Interviewer: The target is small ribosomal subunit protein uS10 from Nanoarchaeota: MSMIRIKMWGTDLDTLNHFTNSILKIIEQLGIEKRGPVTLPTKIIRIPSMRTLGKRGTKIYETYQMKIYRRFIDVANDERFFKSYFINMQIPSRGFRISLKILK

The starting design is a 72-residue minibinder: SEDEDDDEEVSPEQLEMAYRRAIAAIRRGDYDLLKRIMRKRKYKFSVRRLMELWALLNQLNGVEVEIEEDDQ

A model of the two together, with the target as the first chain:
Amino acid sequence: MSMIRIKMWGTDLDTLNHFTNSILKIIEQLGIEKRGPVTLPTKIIRIPSMRTLGKRGTKIYETYQMKIYRRFIDVANDERFFKSYFINMQIPSRGFRISLKILK
Amino acid sequence: SEDEDDDEEVSPEQLEMAYRRAIAAIRRGDYDLLKRIMRKRKYKFSVRRLMELWALLNQLNGVEVEIEEDDQ
């Protein structure tokens, strides 16, 4: 039985968790095989920005960090998973990216 | 207590029609029709086709989706 890897990327951890939990609920209700979820290393993007300190007008550089959270979950290659997803209509918000890959 | 309506057979032509109806339902936002099609267990779409429908639905709703080909 092949598996399908669902990879997820997002900047909002709560959105990512909500999506992951909805998938896990479907898997549990259907009783299909899964592996994970597996948390991948968080990607950090550093963006330098210049700020003015208000008291003396001194300019400094500050580095803002944007974190891209990543994880995947493997589910059995089973049509019931996708059909159940359509019935529940769980569409994540913008700023979220999904990749699907058939394993083996 | 189990139902056995799922033993119904469909021709390849009926399955293709159901798939095209699912595409049309997604494109016009007729999610009641989409759900009705997906509830019928007799329509045994390939997982690849289901992934393509899933990608279409999410892309039309502004989510980036890609299906990776496994080259090795």

Where do the two meet?

Designer: Every structure and outcome here is predicted, and none is measured. The binder's second and third helices cover a largely hydrophobic patch that includes target F82, Y85, F86, I87, M89 and I91. Beside it, a binder strand pairs with the backbone of target I98 and L100.

Interviewer: Should I expect P12E/W54M/N58A to leave binding intact, or change it?

Designer: Expect a change for the better, making this design the current lead. In the binder's third helix, M54 keeps tryptophan's contacts with target F82, Y85, F86 and L100 but gives up I98. A58 loses asparagine's faint contacts, binder position 12 stays off the interface, and binder M38 gains target I87. Flexible methionine may fit the patch more easily, but no replacement can be credited alone.

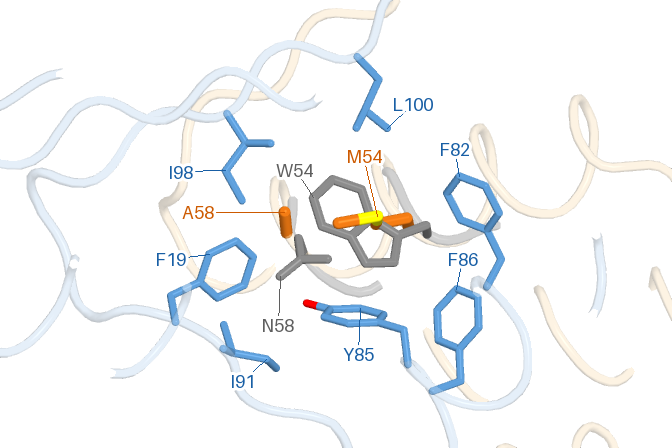
W54M and N58A near target F82, Y85 and F86, with old side chains gray, new ones orange and target residues blue. Only one of the repeated predictions is pictured each time, with dashes for its possible hydrogen bonds; the description keeps to bonds found in a majority of the models.

Interviewer: Weaker or stronger: the binder with L34Y/V47K/V63R?

Designer: Much weaker, by prediction, so the lead stays. No reliable binding arrangement emerges. In the lead, binder V47 sits against target N77, D78, E79 and F82, and V63 against target P92, F96 and I98, while L34 only grazes the surface. Long, charged side chains may fit poorly where those compact valines sit.

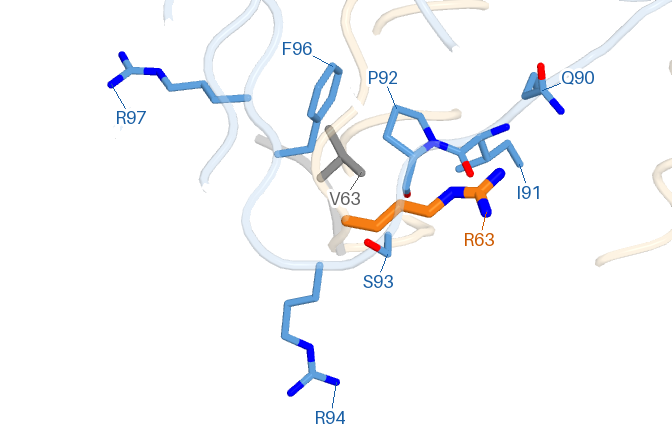
V63R, laid onto the lead's pose, near target P92, F96 and R97.

Interviewer: Would K40R/L53F/M54D help or hurt the interaction?

Designer: Hurt, and badly, in the predictions, which cannot place this binder with confidence. Aspartate at binder position 54 would bury a charge among target F82, Y85 and F86, a plausible cause. However, the other replacements alter L53, which rests on target F86, and K40, whose backbone hydrogen-bonds to target K83.

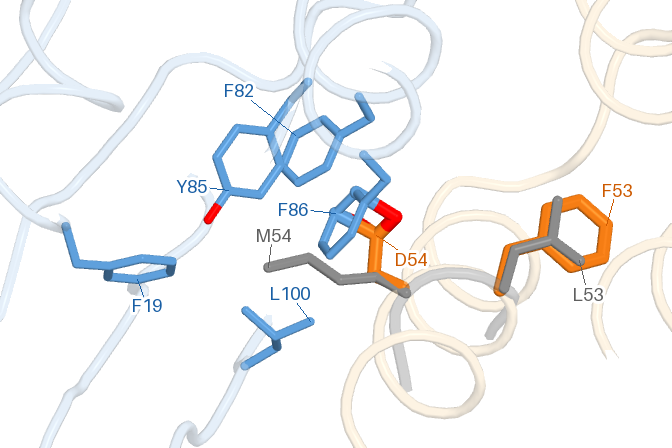
M54D and L53F with target F82, Y85, F86 and L100.

Interviewer: Does the L34R/V47A/L57A design bind less or more avidly than the current lead?

Designer: Far less avidly, as modelled, and its position on the target is uncertain. The alanines shorten third-helix side chains: V47, beside target F82, and L57, against target F86, M89 and I91. Lost hydrophobic packing is a likely explanation, though the new arginine may contribute.

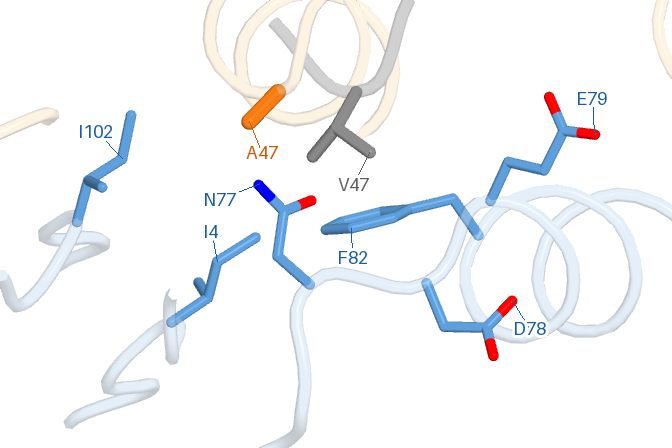
V47A with target N77, D78, E79 and F82.

Interviewer: Is binding gained or reduced with L50P/E64Q/I67Y?

Designer: Predicted binding is reduced. Binder L50 touches target E79, F82 and K83, whereas proline keeps only F82 and may also distort the third helix. Binder M38 loses target I87 too. The strand replacements leave their contacts as they are, so proline is the main suspect.

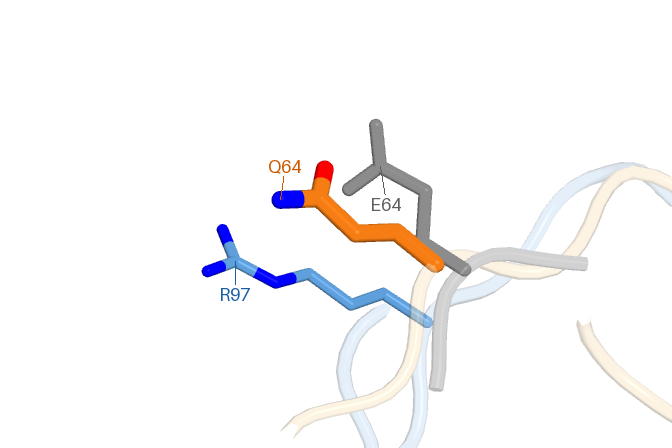
E64Q beside target R97.

Interviewer: Does K35M tend to improve or spoil binding?

Designer: It tends to spoil predicted binding. In the binder's second helix, methionine keeps lysine's contact with target I87 and adds M89, but binder M38 loses target K83. This position may be partly exposed, suiting a lysine that packs with its stem and leaves its charge in water.

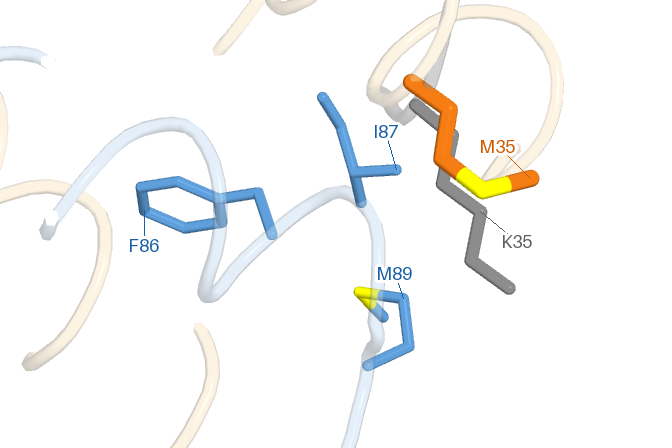
K35M with target F86, I87 and M89.

Interviewer: Should I expect F45Y/L53F/D70E to leave binding intact, or change it?

Designer: Expect a large change for the worse. D70, in the binder's tail, forms a salt bridge with target K101, which the longer glutamate hardly touches. Binder E66 also loses its bridge to target R97, and binder M38 and V47 lose some packing. Positions 45 and 53 keep their contacts. The lost charge pairs may matter, but I cannot separate the replacements.

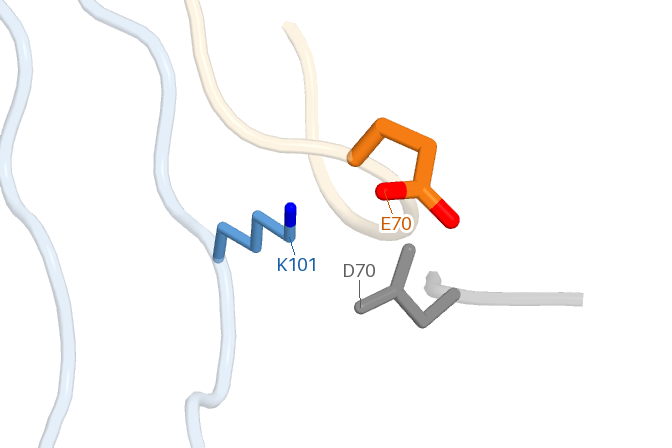
D70E beside target K101, with the old binder laid onto the new pose.

Interviewer: Weaker or stronger with D5E?

Designer: Neither; computed binding is about the same, and the lead is kept. Both acidic side chains sit in the binder's opening loop without any lasting target contact.

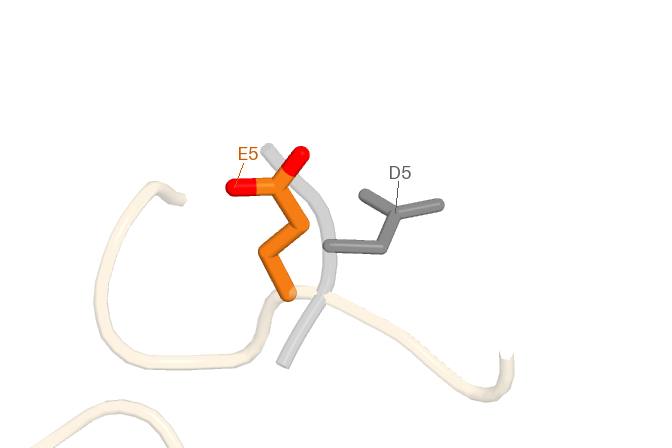
D5E, with no target residue close enough to be drawn.

Interviewer: Would V63L/V65L/E68Y help or hurt?

Designer: Neither, really, in the predictions, so it isn't carried forward. On the binder's strand, L65 packs against target I98 and L100, where valine only brushes I98. Binder Y68 and D70 add backbone hydrogen bonds to target I102. In exchange, position 63 loses target F96 and I98, position 68 loses its hydrogen bond to target S99, and E66 loses its salt bridge to target R97. Gains and losses seem to cancel.

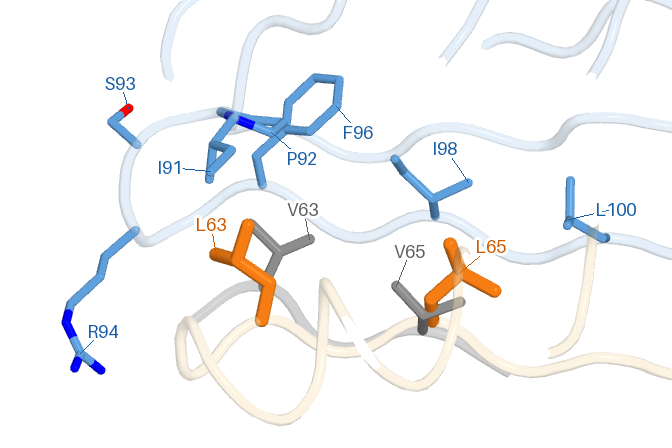
V63L and V65L with target P92, F96, I98 and L100.

Interviewer: Does the K35F design bind less or more avidly than the current lead?

Designer: Less avidly, by prediction. The ring keeps target I87 and adds F86, so the contacts don't explain the decline. As with methionine, removing lysine's charge may cost more than the added packing returns.

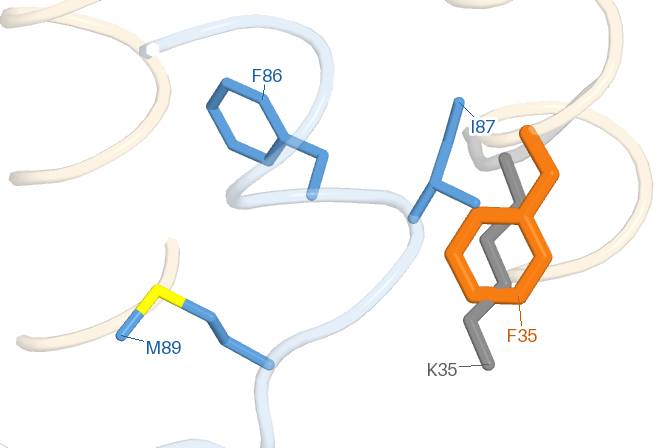
K35F with target F86, I87 and M89.

Interviewer: Is binding gained or reduced with V47Q/D70W?

Designer: Sharply reduced, as modelled, with no dependable complex to inspect. Glutamine puts a longer, polar group in valine's place beside target F82, and tryptophan cannot make aspartate's salt bridge to target K101. Either could be responsible.

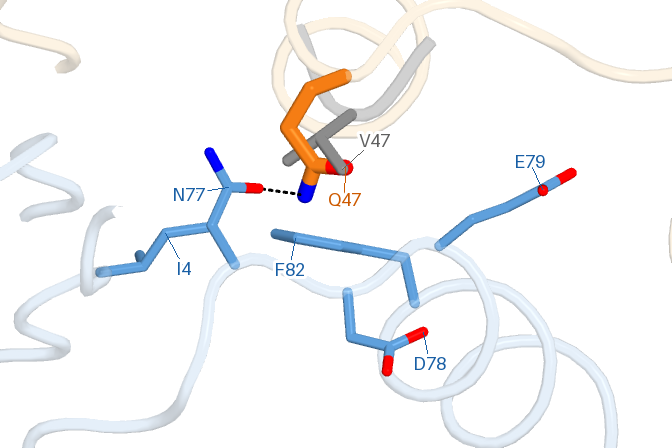
V47Q with target N77, D78, E79 and F82.

Interviewer: Does M54F/A55V tend to improve or spoil binding?

Designer: It tends to improve predicted binding, and both replacements enter the current lead. Binder F54 keeps target Y85 and L100 and reaches I98, with less contact toward F82 and F86. Position 55 makes no steady contact before or after. The ring may usefully span the target's helix and strand, although its effect isn't isolated.

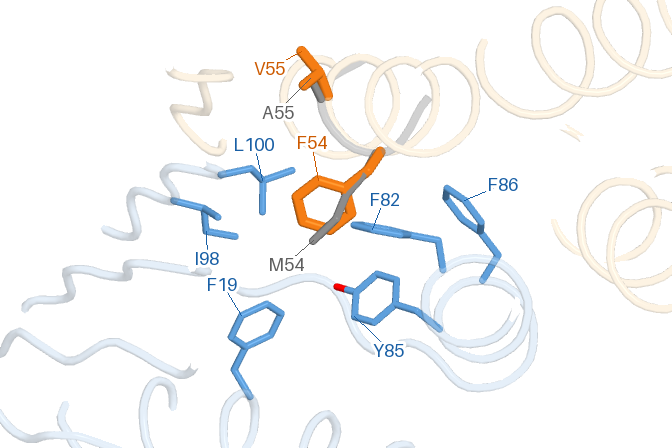
M54F and A55V with target F82, Y85, I98 and L100.

Interviewer: Should I expect R39K/F54M/L57F to leave binding intact, or change it?

Designer: Expect it to be much worse. Binder M54 touches target F82 and Y85 but lets go of I98 and L100. Binder V63 and E64 also lose contacts with the target's strand, though M51 and E68 gain some packing. K39 still meets target I87, and F57 keeps leucine's partners. Since methionine serves at 54 in an earlier lead, I suspect the bulkier ring at 57 shifts the fit.

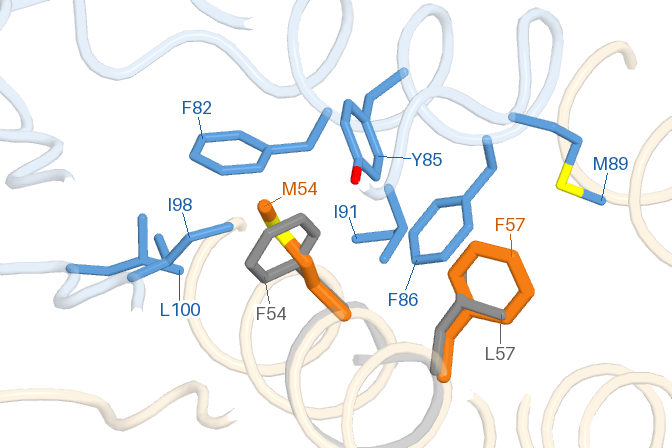
F54M and L57F with target F82, Y85, F86, M89 and I91.

Interviewer: Weaker or stronger: the binder with A58F?

Designer: Stronger, by prediction, and it becomes the current lead. Alanine at this third-helix position has no stable contact, while phenylalanine reaches target F19, Y85, P92 and I98. Binder V63 loses target I98, and E64 loses a backbone bond to target F96. This replacement comes alone, so it earns the credit, probably by covering hydrophobic surface that alanine cannot reach.

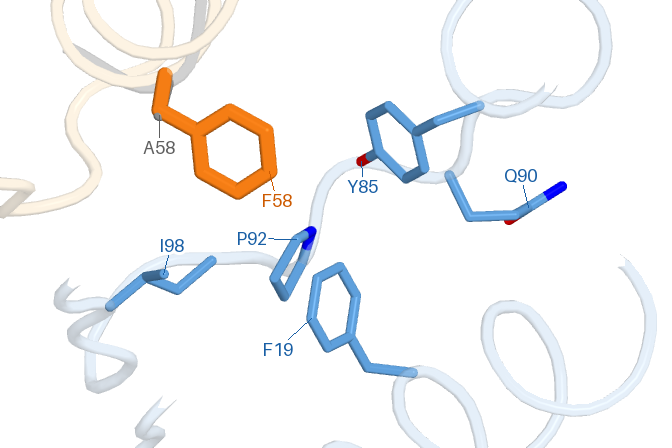
A58F with target F19, Y85, P92 and I98.

Interviewer: Would F54M/N61H/E69P help or hurt?

Designer: Help, the predictions say, and all three join the current lead. Binder M54 keeps target F82 and Y85 but drops I98 and L100. H61 lies against target I91 as asparagine does, P69 newly grazes target K101, and binder V63 gains target P92. These contacts don't clearly explain the gain. Perhaps F58 makes a ring at 54 unnecessary, or proline steadies the binder's tail.

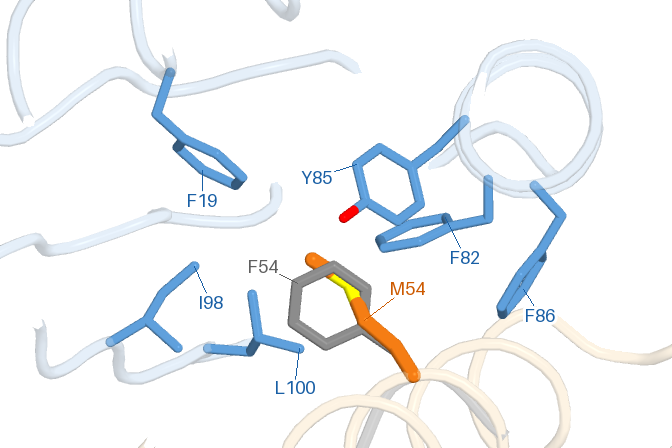
F54M with target F82, Y85, I98 and L100.

Interviewer: Does the L57A design bind less or more avidly than the current lead?

Designer: Less avidly, as computed, so leucine stays. Alanine loses target F86 and only skims M89 and I91. Binder L34 picks up target F86, and F58 picks up target I91, but apparently that doesn't make up for the missing side chain.

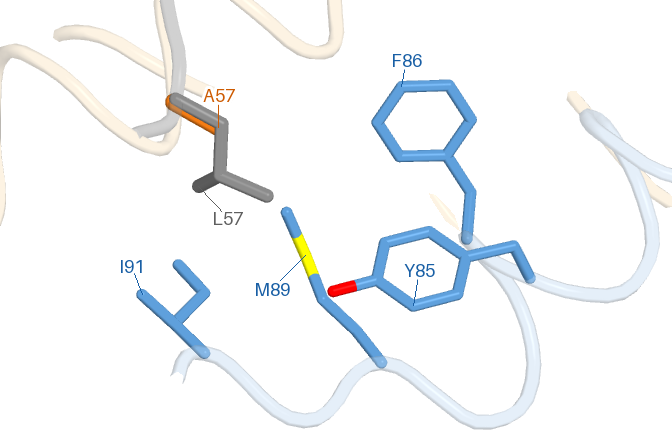
L57A with target F86, M89 and I91.

Interviewer: Which design comes out best overall?

Designer: The one carrying P12E/W54M/A55V/N58F/N61H/E69P relative to the start. It is predicted to bind far better than the starting design, with a confidently modelled interface: SEDEDDDEEVSEEQLEMAYRRAIAAIRRGDYDLLKRIMRKRKYKFSVRRLMELMVLLFQLHGVEVEIEPDDQ

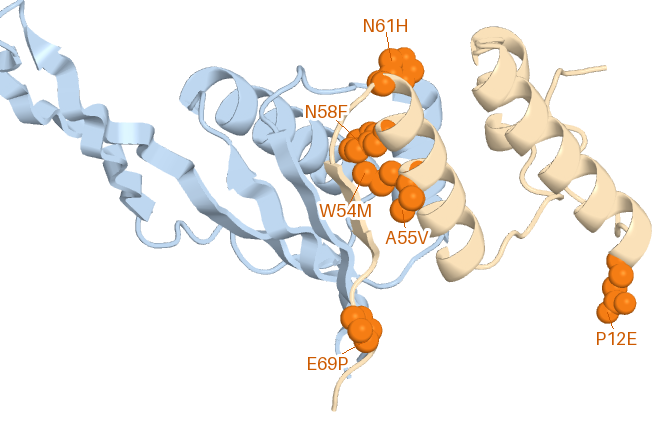
The whole final complex, with the target pale blue, the binder pale orange and side chains that differ from the start as orange spheres.

Interviewer: What does this target want from a binder?

Designer: The predictions favor a hydrophobic helix face over target F82, Y85 and F86, built from binder V47, L50, M51, L53, M54, L57 and F58. The clearest evidence supports an aromatic ring at 58, leucine at 57 and, on the neighboring helix, lysine at 35. Position 54 takes methionine or phenylalanine, depending on its surroundings. The favored design also pairs its strand with target I98 and L100, and offers acidic side chains to target R97 and K101.

The predictions disfavor alanine at binder position 57 and methionine or phenylalanine at 35, even though those two add contacts. With less certainty, because the replacements come in groups, they also argue against changing V47 or D70, proline at 50, aspartate at 54, and phenylalanine at 53 or 57.